# Nanobody mutations against a Mesorhizobium DUF4102 domain

## The starting design

The starting design was a 113-residue nanobody (VHH), set mainly against a helix of a DUF4102 domain-containing protein from Mesorhizobium sp.

Target sequence: MAHGESAVKITKRTVDAVKANGTDFYVFDSELIGFGIRVRSTGAMSYIVRYRAGSGRSAPVKRVTIAKVGKVTPDQARDVADITRVAEIRGGRLS

Starting nanobody: QVQLVESGGGLVQPGRSLRLSCAASGYTISGRLVAWYRQAPGKQRELVASILTEDPTLYADSVKGRFTISRDNGKNTVYLQMNSLKPEDTAVYYCNVYPLDYWGQGTQVTVSS

Co-folded model of the target and the binder:
């Protein structure tokens, strides 16, 4: 399994180091599962979050675009991704 | 002391509108990520909408086009405008300021003919 080799904490330095290579690809965050950057072949970059909508193996996986890189900081984008995951994980209890 | 108070809920007929408010005291919400959640009886709490200092704003698919989240930093308040209400919107609605672990009592919204 090669997932660990692609994981890096997404920071301003990470974002600044991303280079377009003529293809569409993703850079996934090591700190928050499902949070990442979509890099388009043109060099355009957006933060995204991928999460499973519901419980169980058959629940669909969703990908939601959070914001263009540069419009918000990486930490702000991660916070938005986190509240999506928090709702999925913590939605069964009031506290 | 930090408090979050949700208000504006009520009993309404389908197709009507309500505006919920989340007023914060003892804590400035400007620059903070604020979200509305809802929980219906027997269901898990779900994210309804979120707002950051600028766009982006996230909406659950079930409320897109009907609900609008907004904020007034001068009043330290976040709003949820709920239009074209449906029975499935019936729930207790809560606001939360990320990453604070504060939850108010919520405000009940009941949509029934």
């Amino acid at each position: 399994m090669a997932h660990g080799e692609s994981a890096v904490k997404i920071t301003k330095r990470t974002v600044d180091a991303v280079k377009a290579n003529g293809t569409d690809f993703y850079v996934f965050d090591s700190e928050l599962i499902g949070f990442g950057i979509r890099v388009r072949s043109t060099g355009a970059m957006s933060y995204i979050v991928r999460y499973r909508a519901g419980s169980g193996r058959s629940a669909p996986v969703k990908r939601v675009t959070i914001a263009k890189v540069g419009k918000v900081t990486p930490d702000q984008a991660r916070d938005v991704a986190d509240i999506t995951r928090v709702a999925e994980i913590r939605g069964g209890r009031l506290s | 002391q930090v408090q979050l108070v949700e208000s504006g809920g009520g009993l309404v007929q389908p197709g009507r509108s309500l505006r919920l408010s989340c007023a914060a005291s003892g804590y400035t919400i400007s620059g903070r990520l604020v979200a509305w959640y809802r929980q219906a009886p027997g269901k898990q709490r779900e994210l309804v909408a979120s707002i950051l200092t600028e766009d982006p704003t996230l909406y659950a698919d079930s409320v897109k086009g009907r609900f609008t989240i907004s904020r007034d930093n001068g009043k330290n308040t976040v709003y949820l405008q709920m239009n074209s209400l449906k029975p499935e919107d019936t729930a207790v609605y809560y606001c939360n300021v990320y990453p604070l672990d504060y939850w108010g009592q919520g405000t009940q919204v009941t949509v029934s003919s």

Residues are numbered sequentially along each chain, not by an antibody scheme. Nothing was measured: the structures, and every verdict on whether binding rose, fell or held, came from computation.

The binder's Leu33 (CDR1) and Tyr98 (CDR3) shared the target's Asp79 and Ile83, while Leu52 and Leu58 (CDR2) rested on nearby residues. From the framework, Tyr37 and Leu47 met the target's Ala87, Arg45 lay against its Leu94, and Asp61 formed a salt bridge with its Lys62. Each variant was built on and compared with the current lead, initially this design.

## Leu33Met

Leu33 sat against the target's Asp79, Val80 and Ile83. Basically, Leu33Met pushed predicted binding sharply downward. The variant could not be placed reliably, so its contacts were unknown. Methionine is also hydrophobic, but its longer, unbranched chain may have fitted this patch less well.

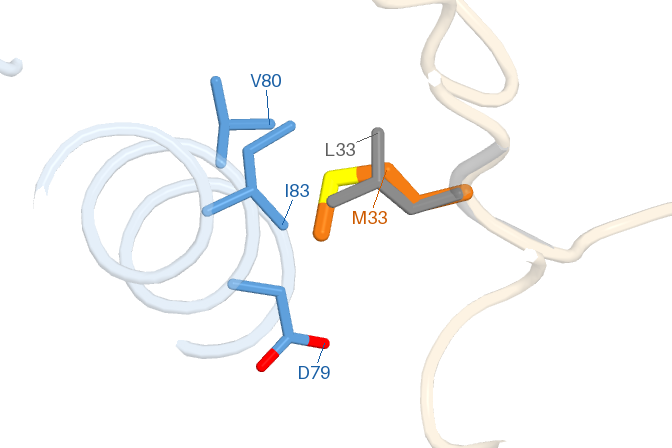
Leu33Met laid onto the earlier design's pose by the target's Asp79, Val80 and Ile83, with the old side chain gray, the new one orange and target residues blue. Each close-up shows one of several predicted models, with close polar atoms joined by dashes; the text goes by what most predictions agree on, which may be fewer bonds.

## Leu33Met/Glu54Trp

This variant paired the same methionine with a mutation of CDR2's Glu54, which had no stable target contact. Per the model, binding moved far downward, again without a dependable pose. Leu33Met had done as much alone, so the result showed only that tryptophan did not rescue it.

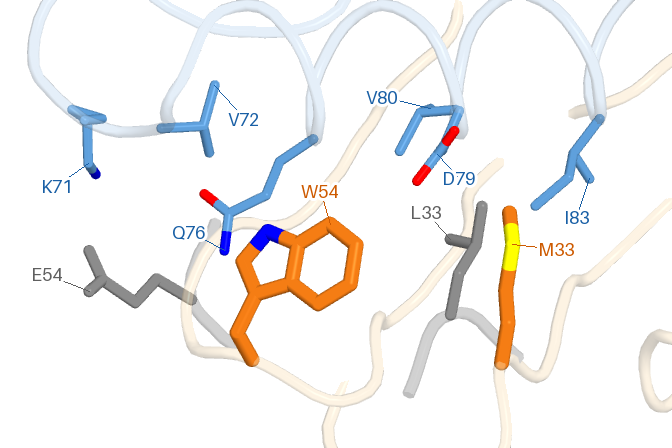
Leu33Met/Glu54Trp, with the target's Lys71, Val72, Gln76, Asp79, Val80 and Ile83.

## Leu52Gln/Asp55Leu

In CDR2, Leu52 rested on the target's Val72 and Gln76, and Asp55 grazed its Lys71. The variant's predicted affinity decreased, and its position on the target was uncertain. Either a polar amide beside valine or the loss of a negative charge near lysine could have been responsible.

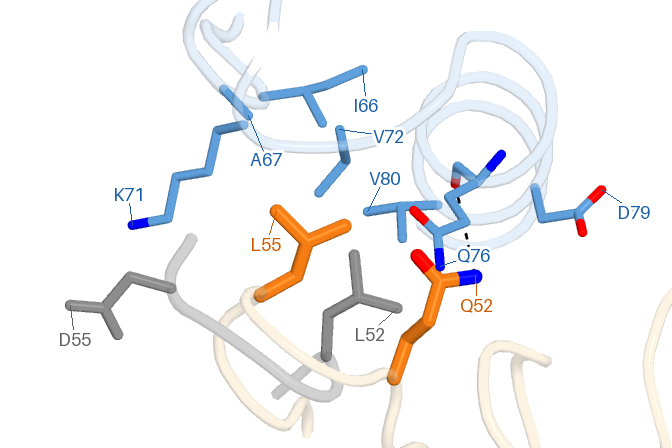
Leu52Gln/Asp55Leu, with target residues including Lys71, Val72 and Gln76.

## Tyr98Phe/Pro99Lys

In CDR3, Tyr98 lay against the target's Asp79, Asp82 and Ile83 and hydrogen-bonded to Asp82, while Pro99 made no lasting contact. When the binder carried Tyr98Phe/Pro99Lys, its predicted affinity rose greatly, and this variant became the current lead.

Phe98 kept all three packing partners without the hydrogen bond, and Lys99 formed salt bridges with both aspartates. The pose shifted: the binder's Gly31 gained a backbone hydrogen bond to the target's Gln76, Tyr37 reached its Leu94 and Gln44 its Arg93, while Leu58 left its Val80. A positive charge beside two carboxylates was a plausible source of the gain, though the two mutations could not be credited separately here.

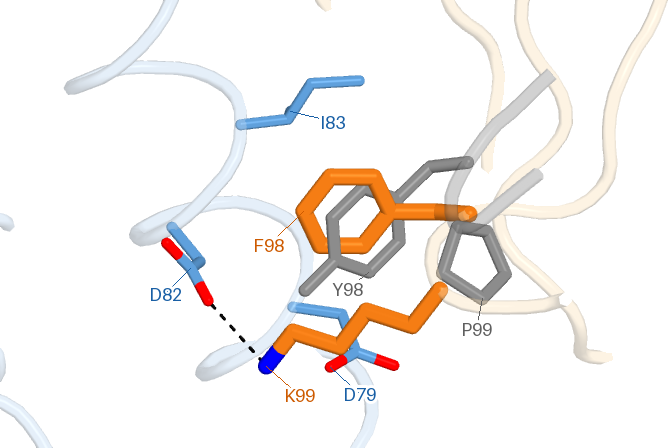
Tyr98Phe/Pro99Lys, with the target's Asp79, Asp82 and Ile83.

## Leu33Glu

In the current lead, Leu33 still covered the target's Asp79, Val80 and Ile83. Leu33Glu drove computed binding steeply downward, and no trustworthy pose emerged. A carboxylate here would probably have been repelled by Asp79 and poorly hydrated beside the two hydrophobic residues.

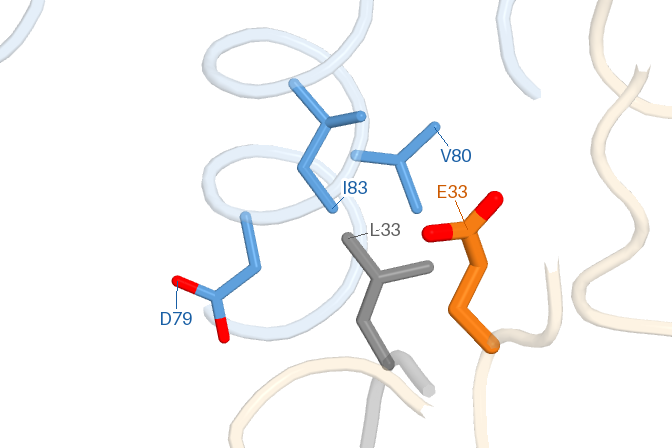
Leu33Glu, with the target's Asp79, Val80 and Ile83.

## Phe98Pro

Phe98 spanned the target's Asp79, Asp82 and Ile83. With proline there, modelled binding moved downward relative to the current lead. Pro98 retained only Ile83, and the pose shifted, costing the framework its Tyr37 contact and Arg45 backbone hydrogen bond with the target's Leu94, plus the Gln44 contact with its Arg93. Proline probably offered too little reach and may have reshaped CDR3.

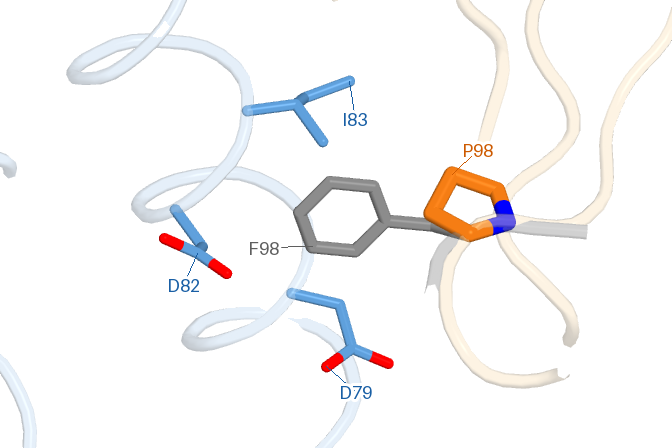
Phe98Pro, with the target's Asp79, Asp82 and Ile83.

## Arg32Lys/Phe98Tyr

Arg32 in CDR1 had no regular partner on the target, whereas Phe98 touched its Asp79, Asp82 and Ile83. This variant's computed affinity decreased.

Lys32 also stayed clear of the target. Tyr98 kept the packing and restored the hydrogen bond to Asp82, and Leu58 regained the target's Val80. However, Arg45 lost its hold on the target's Leu94, and Leu47 its backbone hydrogen bond with Gly92. Those framework losses may have outweighed the gains, though either mutation could have caused them.

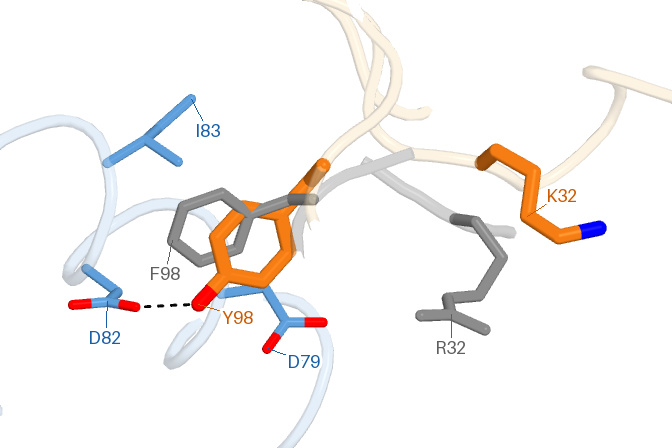
Phe98Tyr/Arg32Lys, with the target's Asp79, Asp82 and Ile83.

## Leu58Tyr/Phe98Arg

Leu58 now rested on the target's Ala87, and Phe98 on its Asp79, Asp82 and Ile83. With both mutations, the binder's expected affinity fell.

Tyr58 stayed on Ala87. Arg98 lay against Asp79 and formed a salt bridge with Asp82, but left Ile83. Lys99 gained packing on Asp79 while losing its own bridge to Asp82. The second positive charge thus seemed to compete with the first, although Tyr58 may also have contributed to the drop.

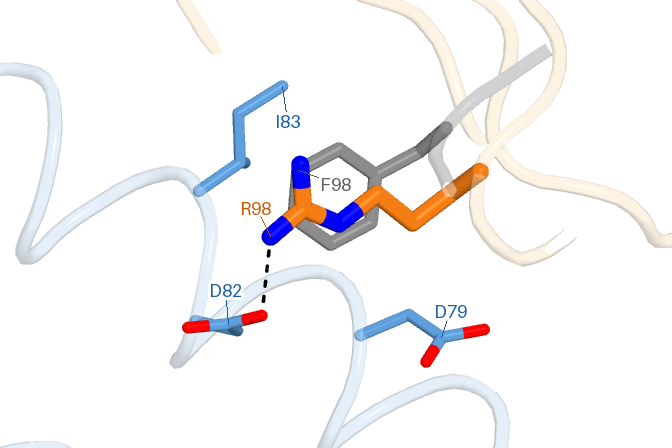
Phe98Arg, with the target's Asp79, Asp82 and Ile83.

## Ala35Gly/Ser50Ile

Ala35 (CDR1) and Ser50 (CDR2) each just brushed the target's Ile83. Ala35Gly/Ser50Ile pushed predicted binding far downward.

Gly35 made no stable contact, while Ile50 pressed against Ile83. The pose changed: Leu58 and Asp61 picked up the target's Leu94 and Arg93, respectively, as Tyr37, Gln44 and Arg45 lost interactions with that loop. Extra bulk at position 50 may have displaced the binder, or glycine may have loosened its strand.

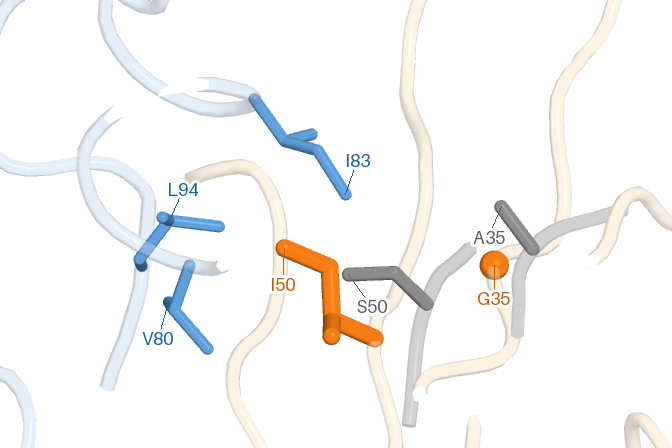
Ser50Ile/Ala35Gly, with the target's Val80, Ile83 and Leu94.

## Thr57Glu/Phe98Leu

Thr57 in CDR2 leaned on the target's Val80, and Phe98 on its Asp79, Asp82 and Ile83. Per the model, binding dropped heavily, and the complex had no convincing arrangement. A charge beside Val80 could have been costly, as could losing the ring at position 98; this pair alone could not distinguish them.

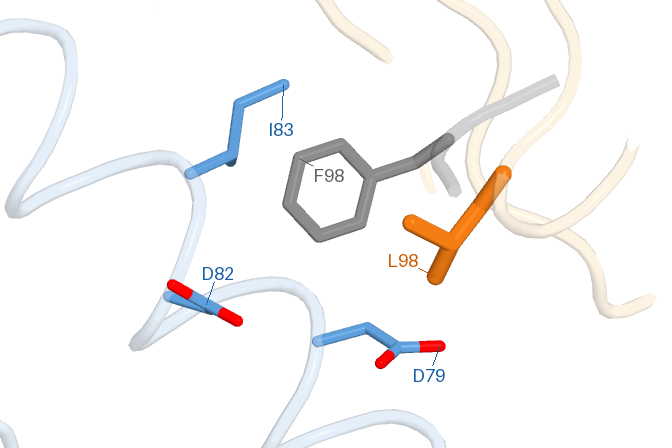
Phe98Leu laid onto the earlier design's pose, with the target's Asp79, Asp82 and Ile83.

## Ser50Lys/Leu52Phe

Ser50 skimmed the target's Ile83, and Leu52 nestled among its Val72, Gln76 and Val80. The variant's predicted affinity decreased greatly, with no reliable pose to inspect. Both side chains grew, so crowding was plausible, and lysine would also have brought a charge to a hydrophobic surface.

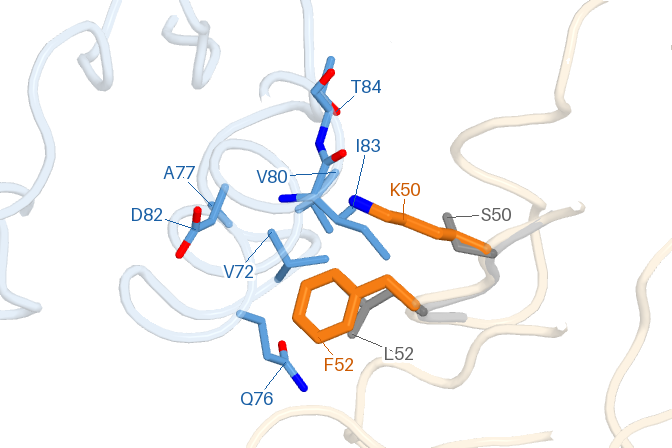
Leu52Phe/Ser50Lys laid onto the earlier design's pose, with target residues including Val72, Gln76, Val80 and Ile83.

## Phe98Asn

Phe98 bridged the target's Asp79, Asp82 and Ile83. When the binder carried asparagine instead, its modelled affinity fell.

Asn98 only grazed Asp79 and Ile83. The binder's Asp55 and Asp61 gained salt bridges with the target's Lys71 and Lys62, respectively, but the Gly31 and Arg45 backbone hydrogen bonds disappeared, as did Leu47's contact with Ile83. A small polar side chain apparently filled this space poorly, and peripheral charge pairs did not compensate.

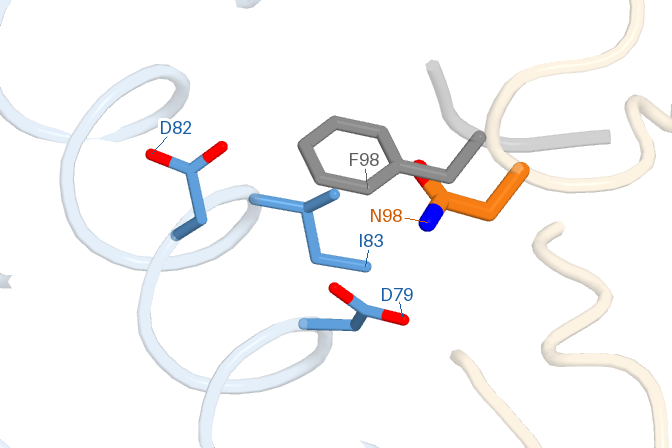
Phe98Asn, with the target's Asp79, Asp82 and Ile83.

## Leu33Tyr/Ser50Leu

Leu33 covered the target's Asp79, Val80 and Ile83, with Ser50 at the edge of Ile83. Together, the mutations sent computed binding sharply downward.

Tyr33 lay against the target's Gln76 and Asp79, hydrogen-bonding to the latter, while Leu50 took over Val80 and Ile83. The pose shifted, and Gly31, Tyr37 and Gln44 lost target contacts. Two larger side chains probably kept the binder from seating as before.

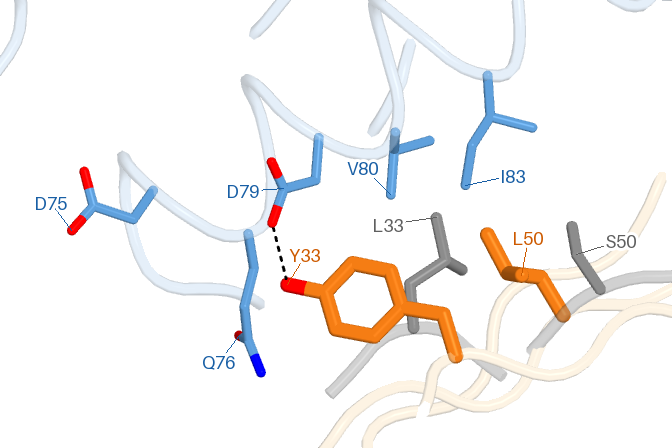
Leu33Tyr/Ser50Leu, with target residues including Gln76, Asp79, Val80 and Ile83.

## Leu52Ile

Leu52 touched the target's Val72, Gln76 and Val80. Per the model, binding moved downward after Leu52Ile.

Ile52 kept Gln76 and Val80 but missed Val72. In the altered pose, Leu47 reached the target's Leu94, while Tyr37, Gln44 and Arg45 lost interactions with that loop. Isoleucine matches leucine in size but branches nearer the backbone, which suggested that shape mattered here.

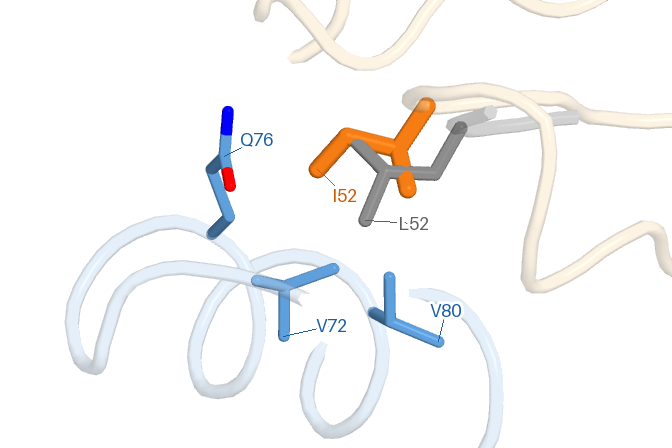
Leu52Ile, with the target's Val72, Gln76 and Val80.

## Pro56Leu

Pro56 in CDR2 had no persistent contact with the target. The Pro56Leu variant's predicted affinity increased, making it the current lead.

Leu56 lightly touched the target's Ile66, Ala67 and Val72. Leucine suited these nonpolar neighbours, and removing proline may have relaxed the loop, but such faint contacts did not fully explain the gain.

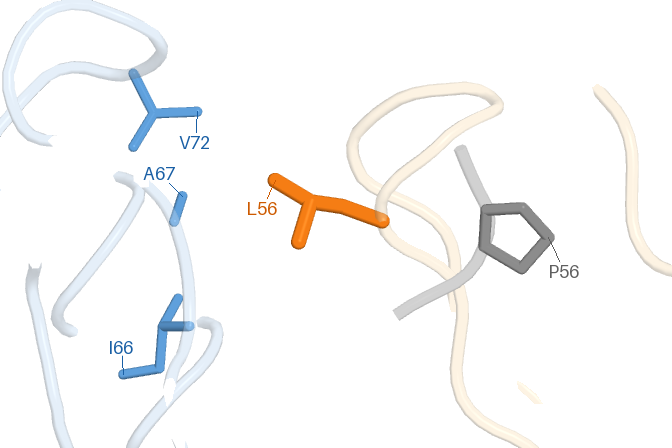
Pro56Leu, with the target's Ile66, Ala67 and Val72.

## Leu52Phe/Phe98Tyr

Leu52 sat on the target's Val72, Gln76 and Val80, and Phe98 on its Asp79, Asp82 and Ile83. With these mutations, expected affinity fell.

Phe52 exchanged Val72 for Asp79, Tyr98 added the Asp82 hydrogen bond, and Leu56 settled onto the target's Val72, Gln76 and Val80. Meanwhile, the Gly31 and Arg45 backbone hydrogen bonds were lost, along with Glu46's contact with the target's Arg93. Local gains again seemed to cost contacts farther away, with neither mutation clearly to blame.

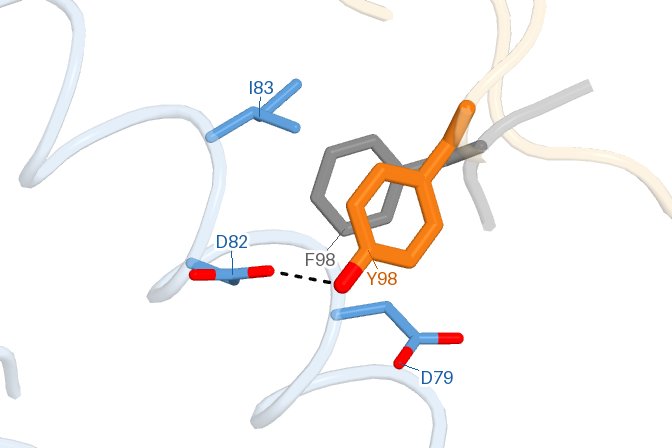
Phe98Tyr, with the target's Asp79, Asp82 and Ile83.

## Ser50Val/Leu52Tyr

Ser50 lay just within reach of the target's Ile83, and Leu52 contacted its Val72, Gln76 and Val80. Basically, Ser50Val/Leu52Tyr pushed modelled binding far downward.

Val50 packed against Ile83. Tyr52 left Val72 and hydrogen-bonded to the target's Asp79, and Leu56 reached Val80. The pose shifted, breaking the Gly31 and Leu47 backbone hydrogen bonds and Glu46's contact with the target's Arg93. Added bulk in CDR2 was again a likely cause.

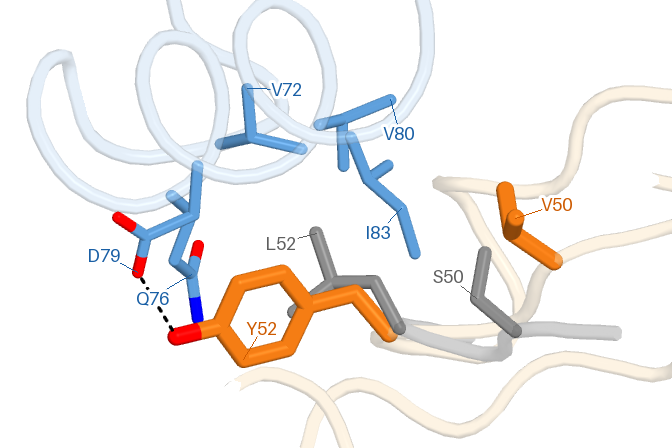
Leu52Tyr/Ser50Val, with the target's Val72, Gln76, Asp79, Val80 and Ile83.

## Phe98Leu

Phe98, still against the target's Asp79, Asp82 and Ile83, was this time mutated to leucine alone. Per the model, binding moved neither clearly up nor down, and the current lead was kept.

Leu98 touched only Asp79, Ser50 closed in on Ile83, and Lys99 lost its salt bridge with Asp82. The contacts did not readily explain this tolerance, but neither the ring nor that bridge appeared essential. The result also implicated Thr57Glu in the earlier double mutant, although that variant lacked Leu56.

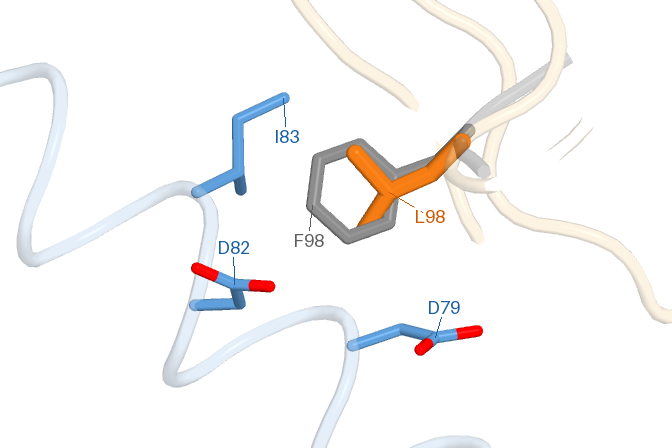
Phe98Leu, with the target's Asp79, Asp82 and Ile83.

## The final design

The best design carried Pro56Leu/Tyr98Phe/Pro99Lys. It was predicted to bind far better than the start, with moderate confidence in the modelled interface.

Final nanobody: QVQLVESGGGLVQPGRSLRLSCAASGYTISGRLVAWYRQAPGKQRELVASILTEDLTLYADSVKGRFTISRDNGKNTVYLQMNSLKPEDTAVYYCNVFKLDYWGQGTQVTVSS

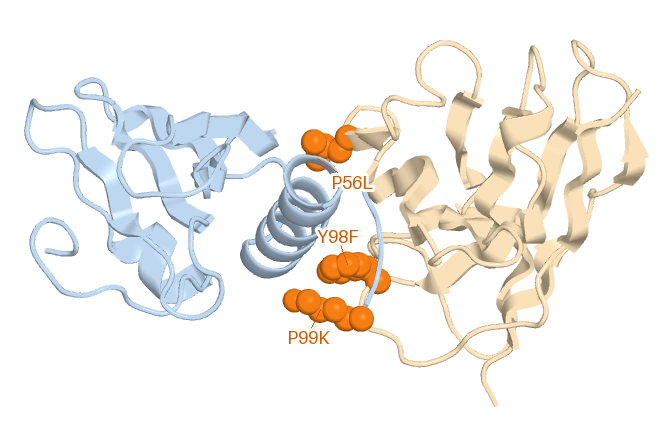
The whole final complex, with the target pale blue, the binder pale orange and side chains that differ from the start as orange spheres.

## What this target wants from a binder

The predictions favored compact hydrophobic side chains along the target's helix: the binder's Leu33 over Asp79, Val80 and Ile83, and Leu52 over Val72, Gln76 and Val80. Every variant replacing either leucine fared worse, even with methionine at 33 or isoleucine at 52. Leucine was also preferred to proline at position 56.

Beside the target's Asp79 and Asp82, the favored pairing was a sizeable nonpolar residue at binder position 98, phenylalanine or leucine, with lysine at 99. Proline and asparagine at 98 were disfavored, and variants with tyrosine or arginine there, each alongside another mutation, also fell short.

The predictions also favored keeping the framework against the target's C-terminal loop, with Tyr37, Arg45 and Trp103 on Leu94, Glu46 on Arg93 and Leu47 on Gly92. The backbone hydrogen bonds made by the binder's Arg45, Leu47 and Gly31 were often missing in poorer variants. The results argued against acidic residues at binder positions 33 and probably 57, and against enlarging Ser50, although that was only tried in double mutants. An added side-chain hydrogen bond or salt bridge was no reliable sign of improvement when the rest of the interface loosened.